Client: The target is a HicB family antitoxin of a type II toxin-antitoxin system, from a candidate division KSB1 bacterium.

Target sequence: MKLLTKEKDTAIFVPEKKMDVVVFRDDDQYTAYCPDLDLATAQDSPEAAIEDIILAIREYVEDYMKNFETYSKSPNRKQHLPLIQHIVSLKDDWELREIIEVRYGDIYIRSV

Starting antibody Fv: VH: QVQLQQSRAELARPGASVKMSCKASGYSYIHLFIQWVKQRPGQALEWIGYIRPYDGSTKNNQKFKDKATLTADKSSSTAYMQLSSLTSDDSAVYYCARGHRIFQYWGQGTTLTVSS VL: DIVLTQSPAILSVTPGDSVSLSCRASQSVLGFLHWYQQRSHESPRLLITYAHNLQSGIPSRFSGNGSGTDFTLNINSVETEDFGMYFCQQTLSSPPTFGGGTKLEIK

Structure prediction before any mutation:
Amino acid sequence: MKLLTKEKDTAIFVPEKKMDVVVFRDDDQYTAYCPDLDLATAQDSPEAAIEDIILAIREYVEDYMKNFETYSKSPNRKQHLPLIQHIVSLKDDWELREIIEVRYGDIYIRSV
Amino acid sequence: QVQLQQSRAELARPGASVKMSCKASGYSYIHLFIQWVKQRPGQALEWIGYIRPYDGSTKNNQKFKDKATLTADKSSSTAYMQLSSLTSDDSAVYYCARGHRIFQYWGQGTTLTVSS
Amino acid sequence: DIVLTQSPAILSVTPGDSVSLSCRASQSVLGFLHWYQQRSHESPRLLITYAHNLQSGIPSRFSGNGSGTDFTLNINSVETEDFGMYFCQQTLSSPPTFGGGTKLEIK
Repeated sequence: MKLLTKEKDTAIFVPEKKMDVVVFRDDDQYTAYCPDLDLATAQDSPEAAIEDIILAIREYVEDYMKNFETYSKSPNRKQHLPLIQHIVSLKDDWELREIIEVRYGDIYIRSV
Repeated sequence: QVQLQQSRAELARPGASVKMSCKASGYSYIHLFIQWVKQRPGQALEWIGYIRPYDGSTKNNQKFKDKATLTADKSSSTAYMQLSSLTSDDSAVYYCARGHRIFQYWGQGTTLTVSS
Repeated sequence: DIVLTQSPAILSVTPGDSVSLSCRASQSVLGFLHWYQQRSHESPRLLITYAHNLQSGIPSRFSGNGSGTDFTLNINSVETEDFGMYFCQQTLSSPPTFGGGTKLEIK
């Protein structure tokens, strides 16, 4: 649980997230990126991109478990396993959405 | 086991319409995407669009917006593609595939021949 | 649309040779590139996801690498069953697009 505000003798808490989805504008499309699973998708609106990446997460989790030996030994995807196992344990789509924090903003990649 | 069974080859005249099917089995259909892909001899594969049979939602490649109409029968997990105003350029093998961002399973293809 | 250019268009080899097939994107697709095999008169078969990840049932002589715009499919010691078409697919941007393919043929 994450502390949202504290005033006098009361506090408001919200559930803590386990995944980020960053939505940003890229030319004429909107990209949703999940850095925790290294997944991205682009759509015509921010709302569509968010829905699409959630479906991509479901597909990736299924593919990961189907091809477990490959992914669990992958140098850049083996670290996803704890989160994959957590998602498999979730009961429905609502529980999956509860662990996602959606953020809007630009992602920049540059040489330093 | 995941299987995608496509309808039989079609022979059509220019200007006609045809409707082909893709039946998915061996999966829970609630998160099922059926993708449609066109393959002309000697040319690259082209994505036509997808449909989710569960709720009927679709996305179409703008190139095929006026050519292909995607529908589904939720109860039978069957997707349909109707091609209209046929020309010789529509002669191709049409595949359905299961998957959202990766096309994991493919049907056997339906060959369409459009001839005068 | 993102254009995927595959080279060479035709690759003639003898069984036992090792080969590399190229796929170049017109703009970065990050790592969202997949490889398919299509033998004559067959449906496409998924080989590699996310540039590097070999699918279940695919022989270990297949491998993939690359990111951004330049990707490679490698086949170490080509077997007779490996002849056919190979194509790449990007799924970062809508519409998803495919490369024109490389035909791997004997001799």

Consultant: Every structure and binding outcome here comes from prediction, with nothing measured.

Client: Numbering each chain sequentially, what does heavy-chain H31N/H100F do?

Consultant: His31 has no stable contact, while His100 in CDR-H3 hydrogen-bonds to the target's Asp52, Ala56 and Glu59 and rests against Leu55. Computed binding goes down sharply. No reliable pose emerges, and either substitution could be responsible.

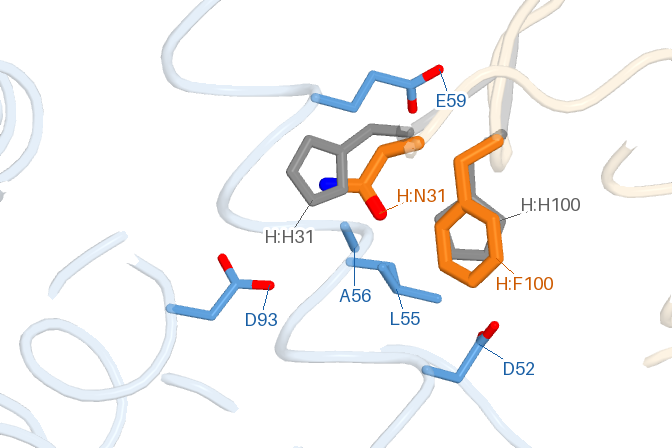
Heavy-chain H31N/H100F overlaid on the earlier pose near target Asp52, Leu55 and Glu59, with old side chains gray, new ones orange and target residues blue. Throughout, dashed lines are the polar contacts of just the one model drawn; the text follows the consensus of the predictions, so the two can differ.

Client: What about heavy-chain Y27K with light-chain F32K?

Consultant: Tyr27 makes no lasting contact; Phe32 in CDR-L1 lies against the target's Asp38, Leu39 and Ala40. This variant ranks far lower. Its placement is uncertain, and lost aromatic packing is only one possible cause.

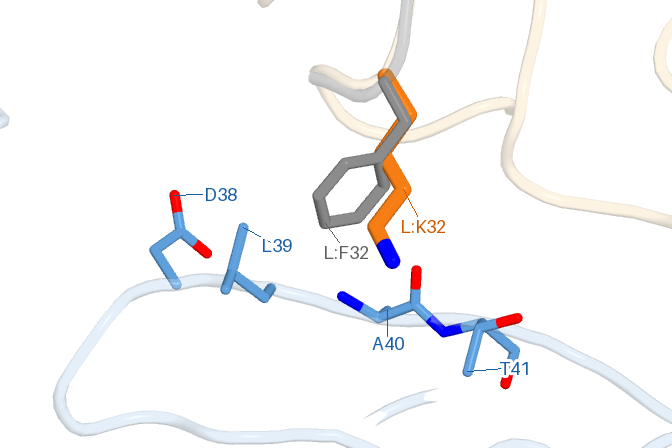
Light-chain F32K overlaid on the earlier pose beside target Asp38, Leu39 and Ala40.

Client: And heavy-chain H100F alone?

Consultant: This isolates the histidine that bonds to the target's Asp52. The substitution is predicted to impair binding severely, leaving no dependable pose. Phenylalanine keeps a ring but lacks hydrogen-bonding nitrogens, which probably matter beside that carboxylate.

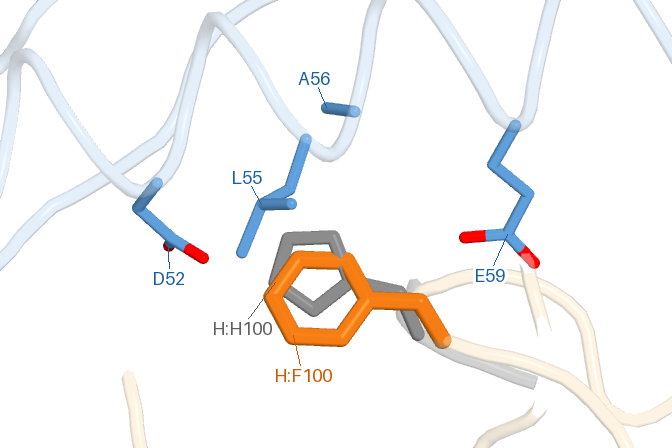
Heavy-chain H100F near target Asp52, Leu55, Ala56 and Glu59.

Client: How does heavy-chain I102Q with light-chain Y50H fare?

Consultant: Ile102 in CDR-H3 touches the target's Glu59 and Asp63, and Tyr50 in CDR-L2 nestles against its Leu39, Tyr60, Tyr71 and Arg77. The pair is expected to reduce affinity greatly. The pose is unresolved; both replacements are more polar and may pack less well.

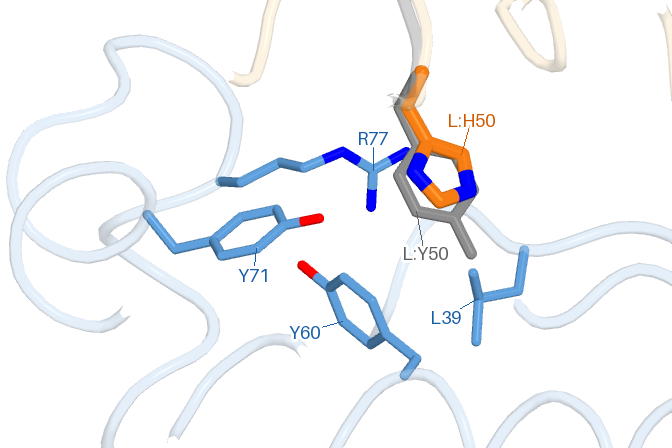
Light-chain Y50H overlaid on the earlier pose among target Leu39, Tyr60, Tyr71 and Arg77.

Client: What happens with light-chain F32E?

Consultant: It replaces the ring covering the target's Asp38 to Ala40. Computed binding drops steeply, with no trustworthy pose. In this design, the ring's packing may be hard to spare, especially for a negative charge near Asp38.

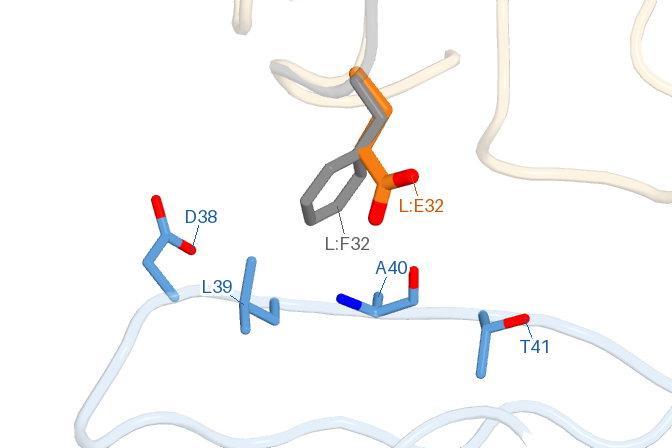
Light-chain F32E overlaid on the earlier pose beside target Asp38, Leu39 and Ala40.

Client: And heavy-chain Y27D/H100K?

Consultant: Tyr27 has no steady partner, whereas His100 sits on the target helix carrying Asp52 and Ala56. The variant ranks much lower and cannot be placed reliably. Lysine could pair with Asp52 but may fit less well than a compact ring, though Y27D could also contribute.

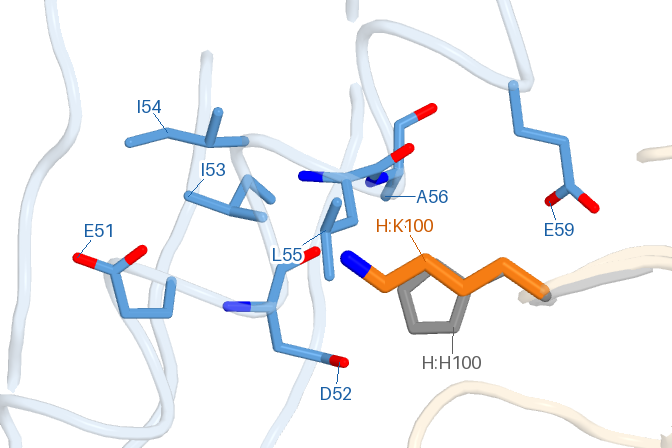
Heavy-chain H100K overlaid on the earlier pose near target Asp52, Leu55, Ala56 and Glu59.

Client: What does light-chain Q55R do?

Consultant: Gln55 in CDR-L2 hydrogen-bonds to the target's Asn67. The substitution is predicted to impair binding, though less drastically than the earlier variants. With no settled pose, losing that bond is only a tentative explanation. The starting sequence remains the best design so far.

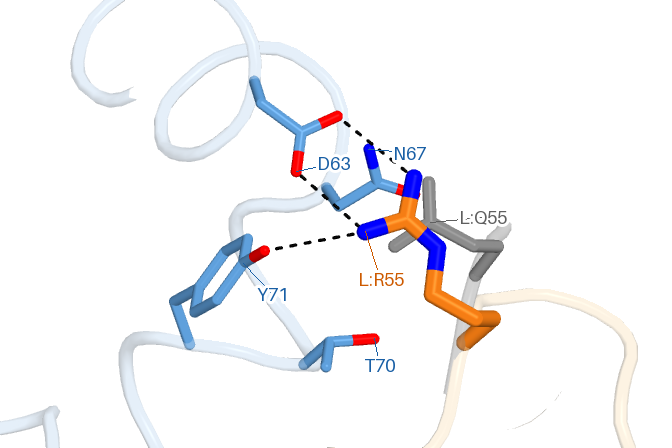
Light-chain Q55R near target Asp63 and Asn67.

Client: And light-chain N53I/Q55R?

Consultant: Besides Gln55, this replaces Asn53, which touches the target's Tyr71 and hydrogen-bonds to its Ser74. Computed binding goes up, making this the best design so far. Ile53 lies against Tyr71 and Arg77, and Arg55 forms a salt bridge with Asp63. Light-chain Leu92 and Ser94 gain contacts with the target's Thr41 and Ala42, while heavy-chain Arg98 loses its salt bridge to Glu62.

Since Q55R alone ranks lower, N53I makes the difference here, perhaps by seating the loop with nonpolar packing. Whether it would help without Arg55 is unknown.

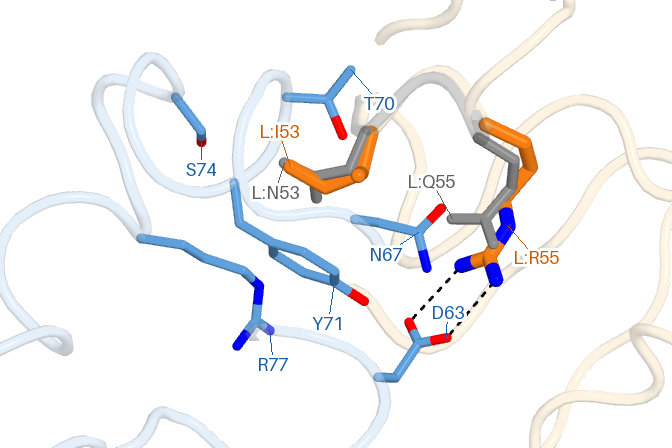
Light-chain N53I/Q55R with target Asp63, Tyr71, Ser74 and Arg77.

Client: Building on that, what about heavy-chain H31Q/K59Y?

Consultant: His31 in CDR-H1 now hydrogen-bonds to the target's Arg58, and Lys59 in CDR-H2 to its Gln43. The pair is expected to reduce affinity substantially. Gln31 merely rests against Arg58, and Tyr59 only grazes Gln43 and Asp44. Either lost bond could matter.

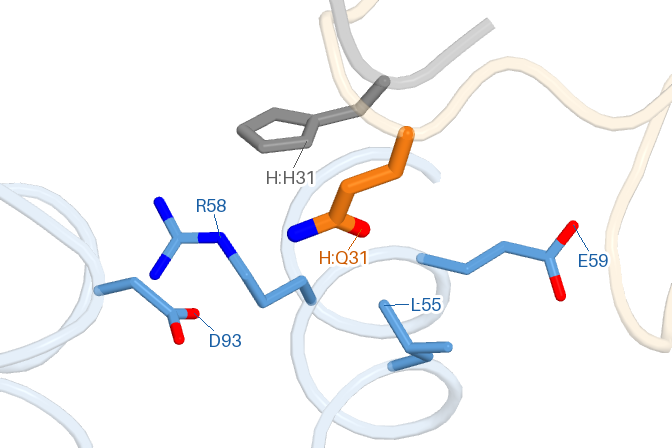
Heavy-chain H31Q near target Leu55, Arg58 and Glu59.

Client: How does heavy-chain H100F do in this background?

Consultant: His100 still bonds to the target's Asp52 and contacts Leu55 and Ala56. The variant again ranks far lower, without a credible pose. The same result in both backgrounds suggests that this spot needs a polar group as well as packing.

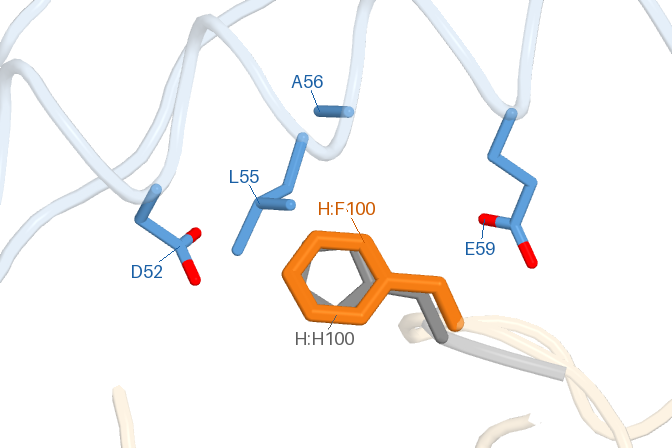
Heavy-chain H100F overlaid on the earlier pose near target Asp52, Leu55 and Ala56.

Client: And light-chain F32E in this background?

Consultant: Phe32 still covers the target's Asp38, Leu39 and Ala40. This time the substitution is predicted to improve binding, and it joins the best design so far. Glu32 touches Ala40 and hydrogen-bonds to its backbone. Heavy-chain Arg101 regains a salt bridge to the target's Asp52, while light-chain Tyr50 loses contact with Tyr71.

The contacts do not fully explain the reversal. Perhaps N53I/Q55R holds the antibody well enough for a backbone bond to replace the ring's packing.

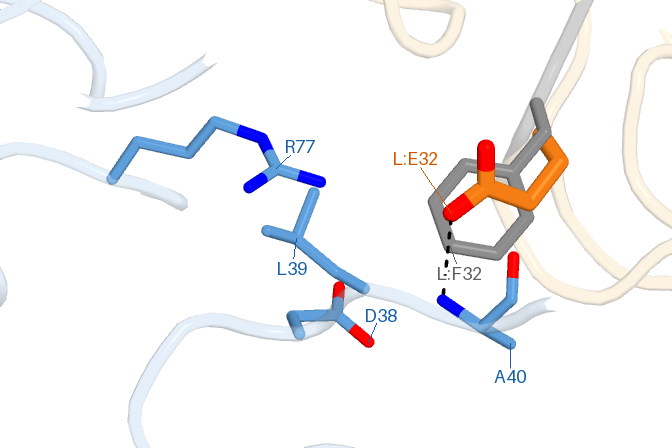
Light-chain F32E with target Asp38, Leu39, Ala40 and Arg77.

Client: What about heavy-chain I102P with light-chain Y50G?

Consultant: Ile102 contacts the target's Asp63 and bonds to Glu59 through its own backbone; Tyr50 lies against Leu39, Tyr60 and Arg77. Computed binding falls heavily, and no clear pose remains. Proline lacks a backbone amide hydrogen and glycine removes the whole ring, so either could be the cause.

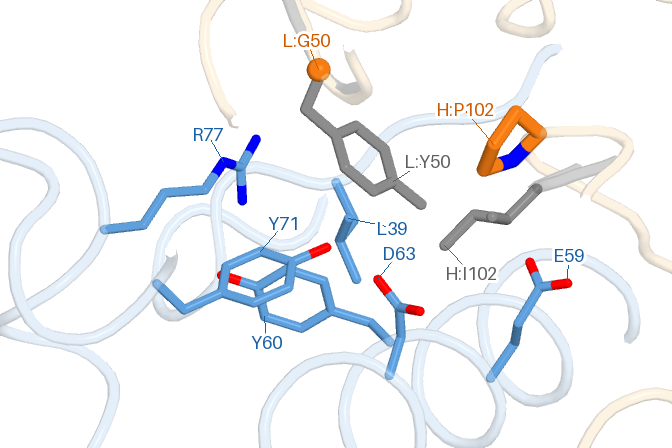
Heavy-chain I102P and light-chain Y50G overlaid on the earlier pose near target Leu39, Glu59, Tyr60 and Asp63.

Client: And heavy-chain K59Y by itself?

Consultant: Lys59 hydrogen-bonds to the target's Gln43. Replacing it is expected to reduce affinity greatly, and the pose becomes uncertain. A rigid, neutral ring probably suits Gln43 and neighboring Asp44 less than a flexible amine does. This could also account for the H31Q/K59Y result.

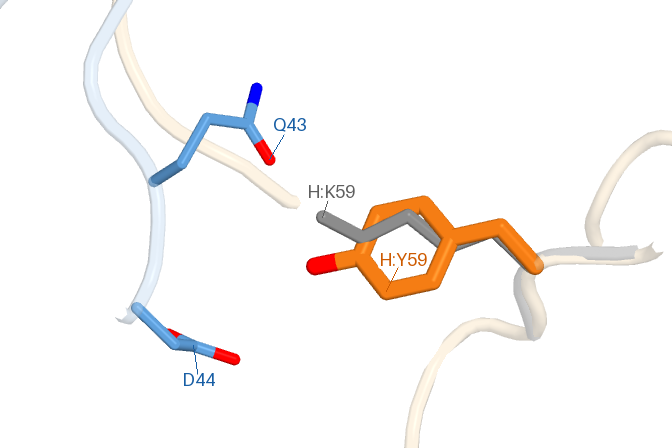
Heavy-chain K59Y overlaid on the earlier pose beside target Gln43 and Asp44.

Client: What does heavy-chain R101K do?

Consultant: Arg101 in CDR-H3 bonds to the target's Ala40, Thr41 and Glu59, touches Ala56 and forms a salt bridge with Asp52. Computed binding is essentially unchanged, so arginine stays. Lys101 keeps the Ala40, Ala56 and Glu59 contacts but loses Thr41 and Asp52, suggesting those last two add little here.

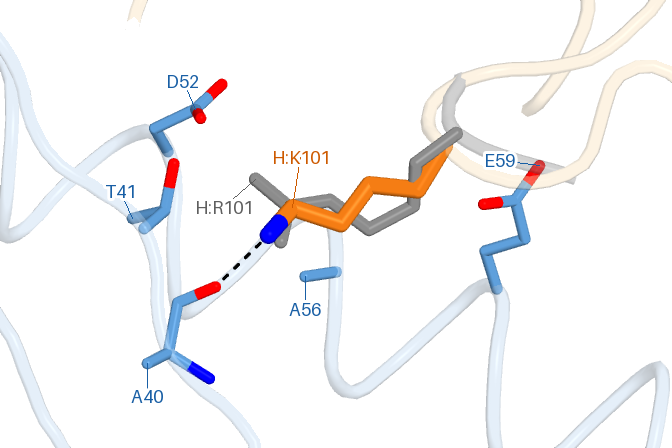
Heavy-chain R101K with target Ala40, Thr41, Asp52, Ala56 and Glu59.

Client: And heavy-chain Y29D with light-chain S94R?

Consultant: Tyr29 only brushes the target's Glu62, while Ser94 in CDR-L3 uses its backbone to bond to Gln29 and Ala42. The variant ranks higher and becomes the best design so far. Asp29 has no stable contact, but Arg94 hydrogen-bonds to Gln43 and forms a salt bridge with Asp52. Heavy-chain Lys59 gives up its Gln43 bond, and His100 loses packing against Asp52 while still bonding to it. Arginine's reach and charge offer a plausible explanation, but neither substitution appears alone.

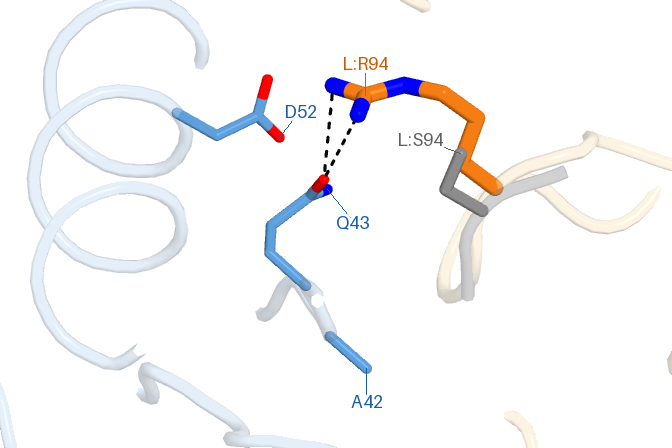
Light-chain S94R with target Ala42, Gln43 and Asp52.

Client: Which design comes out best overall?

Consultant: That one, carrying heavy-chain Y29D and light-chain F32E/N53I/Q55R/S94R. It ranks far higher than the start in predicted binding, with a confidently modelled interface.

Final sequence: VH: QVQLQQSRAELARPGASVKMSCKASGYSDIHLFIQWVKQRPGQALEWIGYIRPYDGSTKNNQKFKDKATLTADKSSSTAYMQLSSLTSDDSAVYYCARGHRIFQYWGQGTTLTVSS VL: DIVLTQSPAILSVTPGDSVSLSCRASQSVLGELHWYQQRSHESPRLLITYAHILRSGIPSRFSGNGSGTDFTLNINSVETEDFGMYFCQQTLSRPPTFGGGTKLEIK

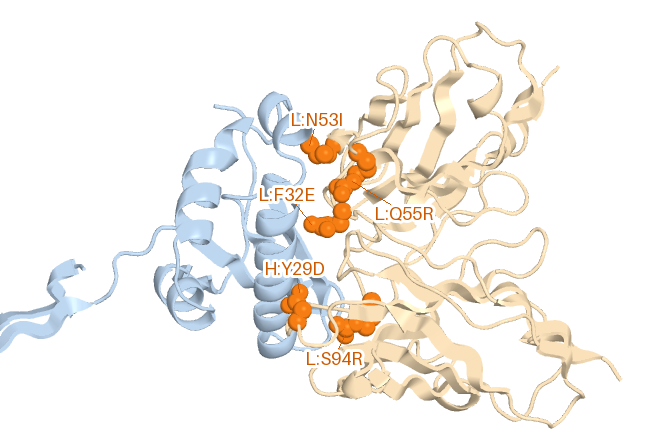
The final complex, with the target pale blue, the antibody pale orange and side chains that differ from the start as orange spheres.

Client: So what does this target want from a binder?

Consultant: The predictions favor hydrogen-bond donors and positive charges facing its acidic helix. Heavy-chain His100, Arg101 and Ile102 engage Asp52, Ala56 and Glu59, with lysine also tolerated at 101. Light-chain Arg94 and Arg55 reach Asp52 and Asp63, although Arg55 is favored only alongside Ile53.

They also favor aromatic and nonpolar packing, from light-chain Tyr50 and Ile53, against the target's Leu39, Tyr60, Tyr71 and Arg77. The strand around Ala40 and Ala42 offers backbone hydrogen bonds to light-chain Glu32 and Leu92, with Glu32 helping only once N53I/Q55R is present.

In the heavy chain, they argue against phenylalanine at 100 and tyrosine at 59. Lysine at heavy-chain 100 or light-chain 32, and replacements of heavy-chain Ile102 or light-chain Tyr50, also look unfavorable, though that evidence comes only from paired substitutions.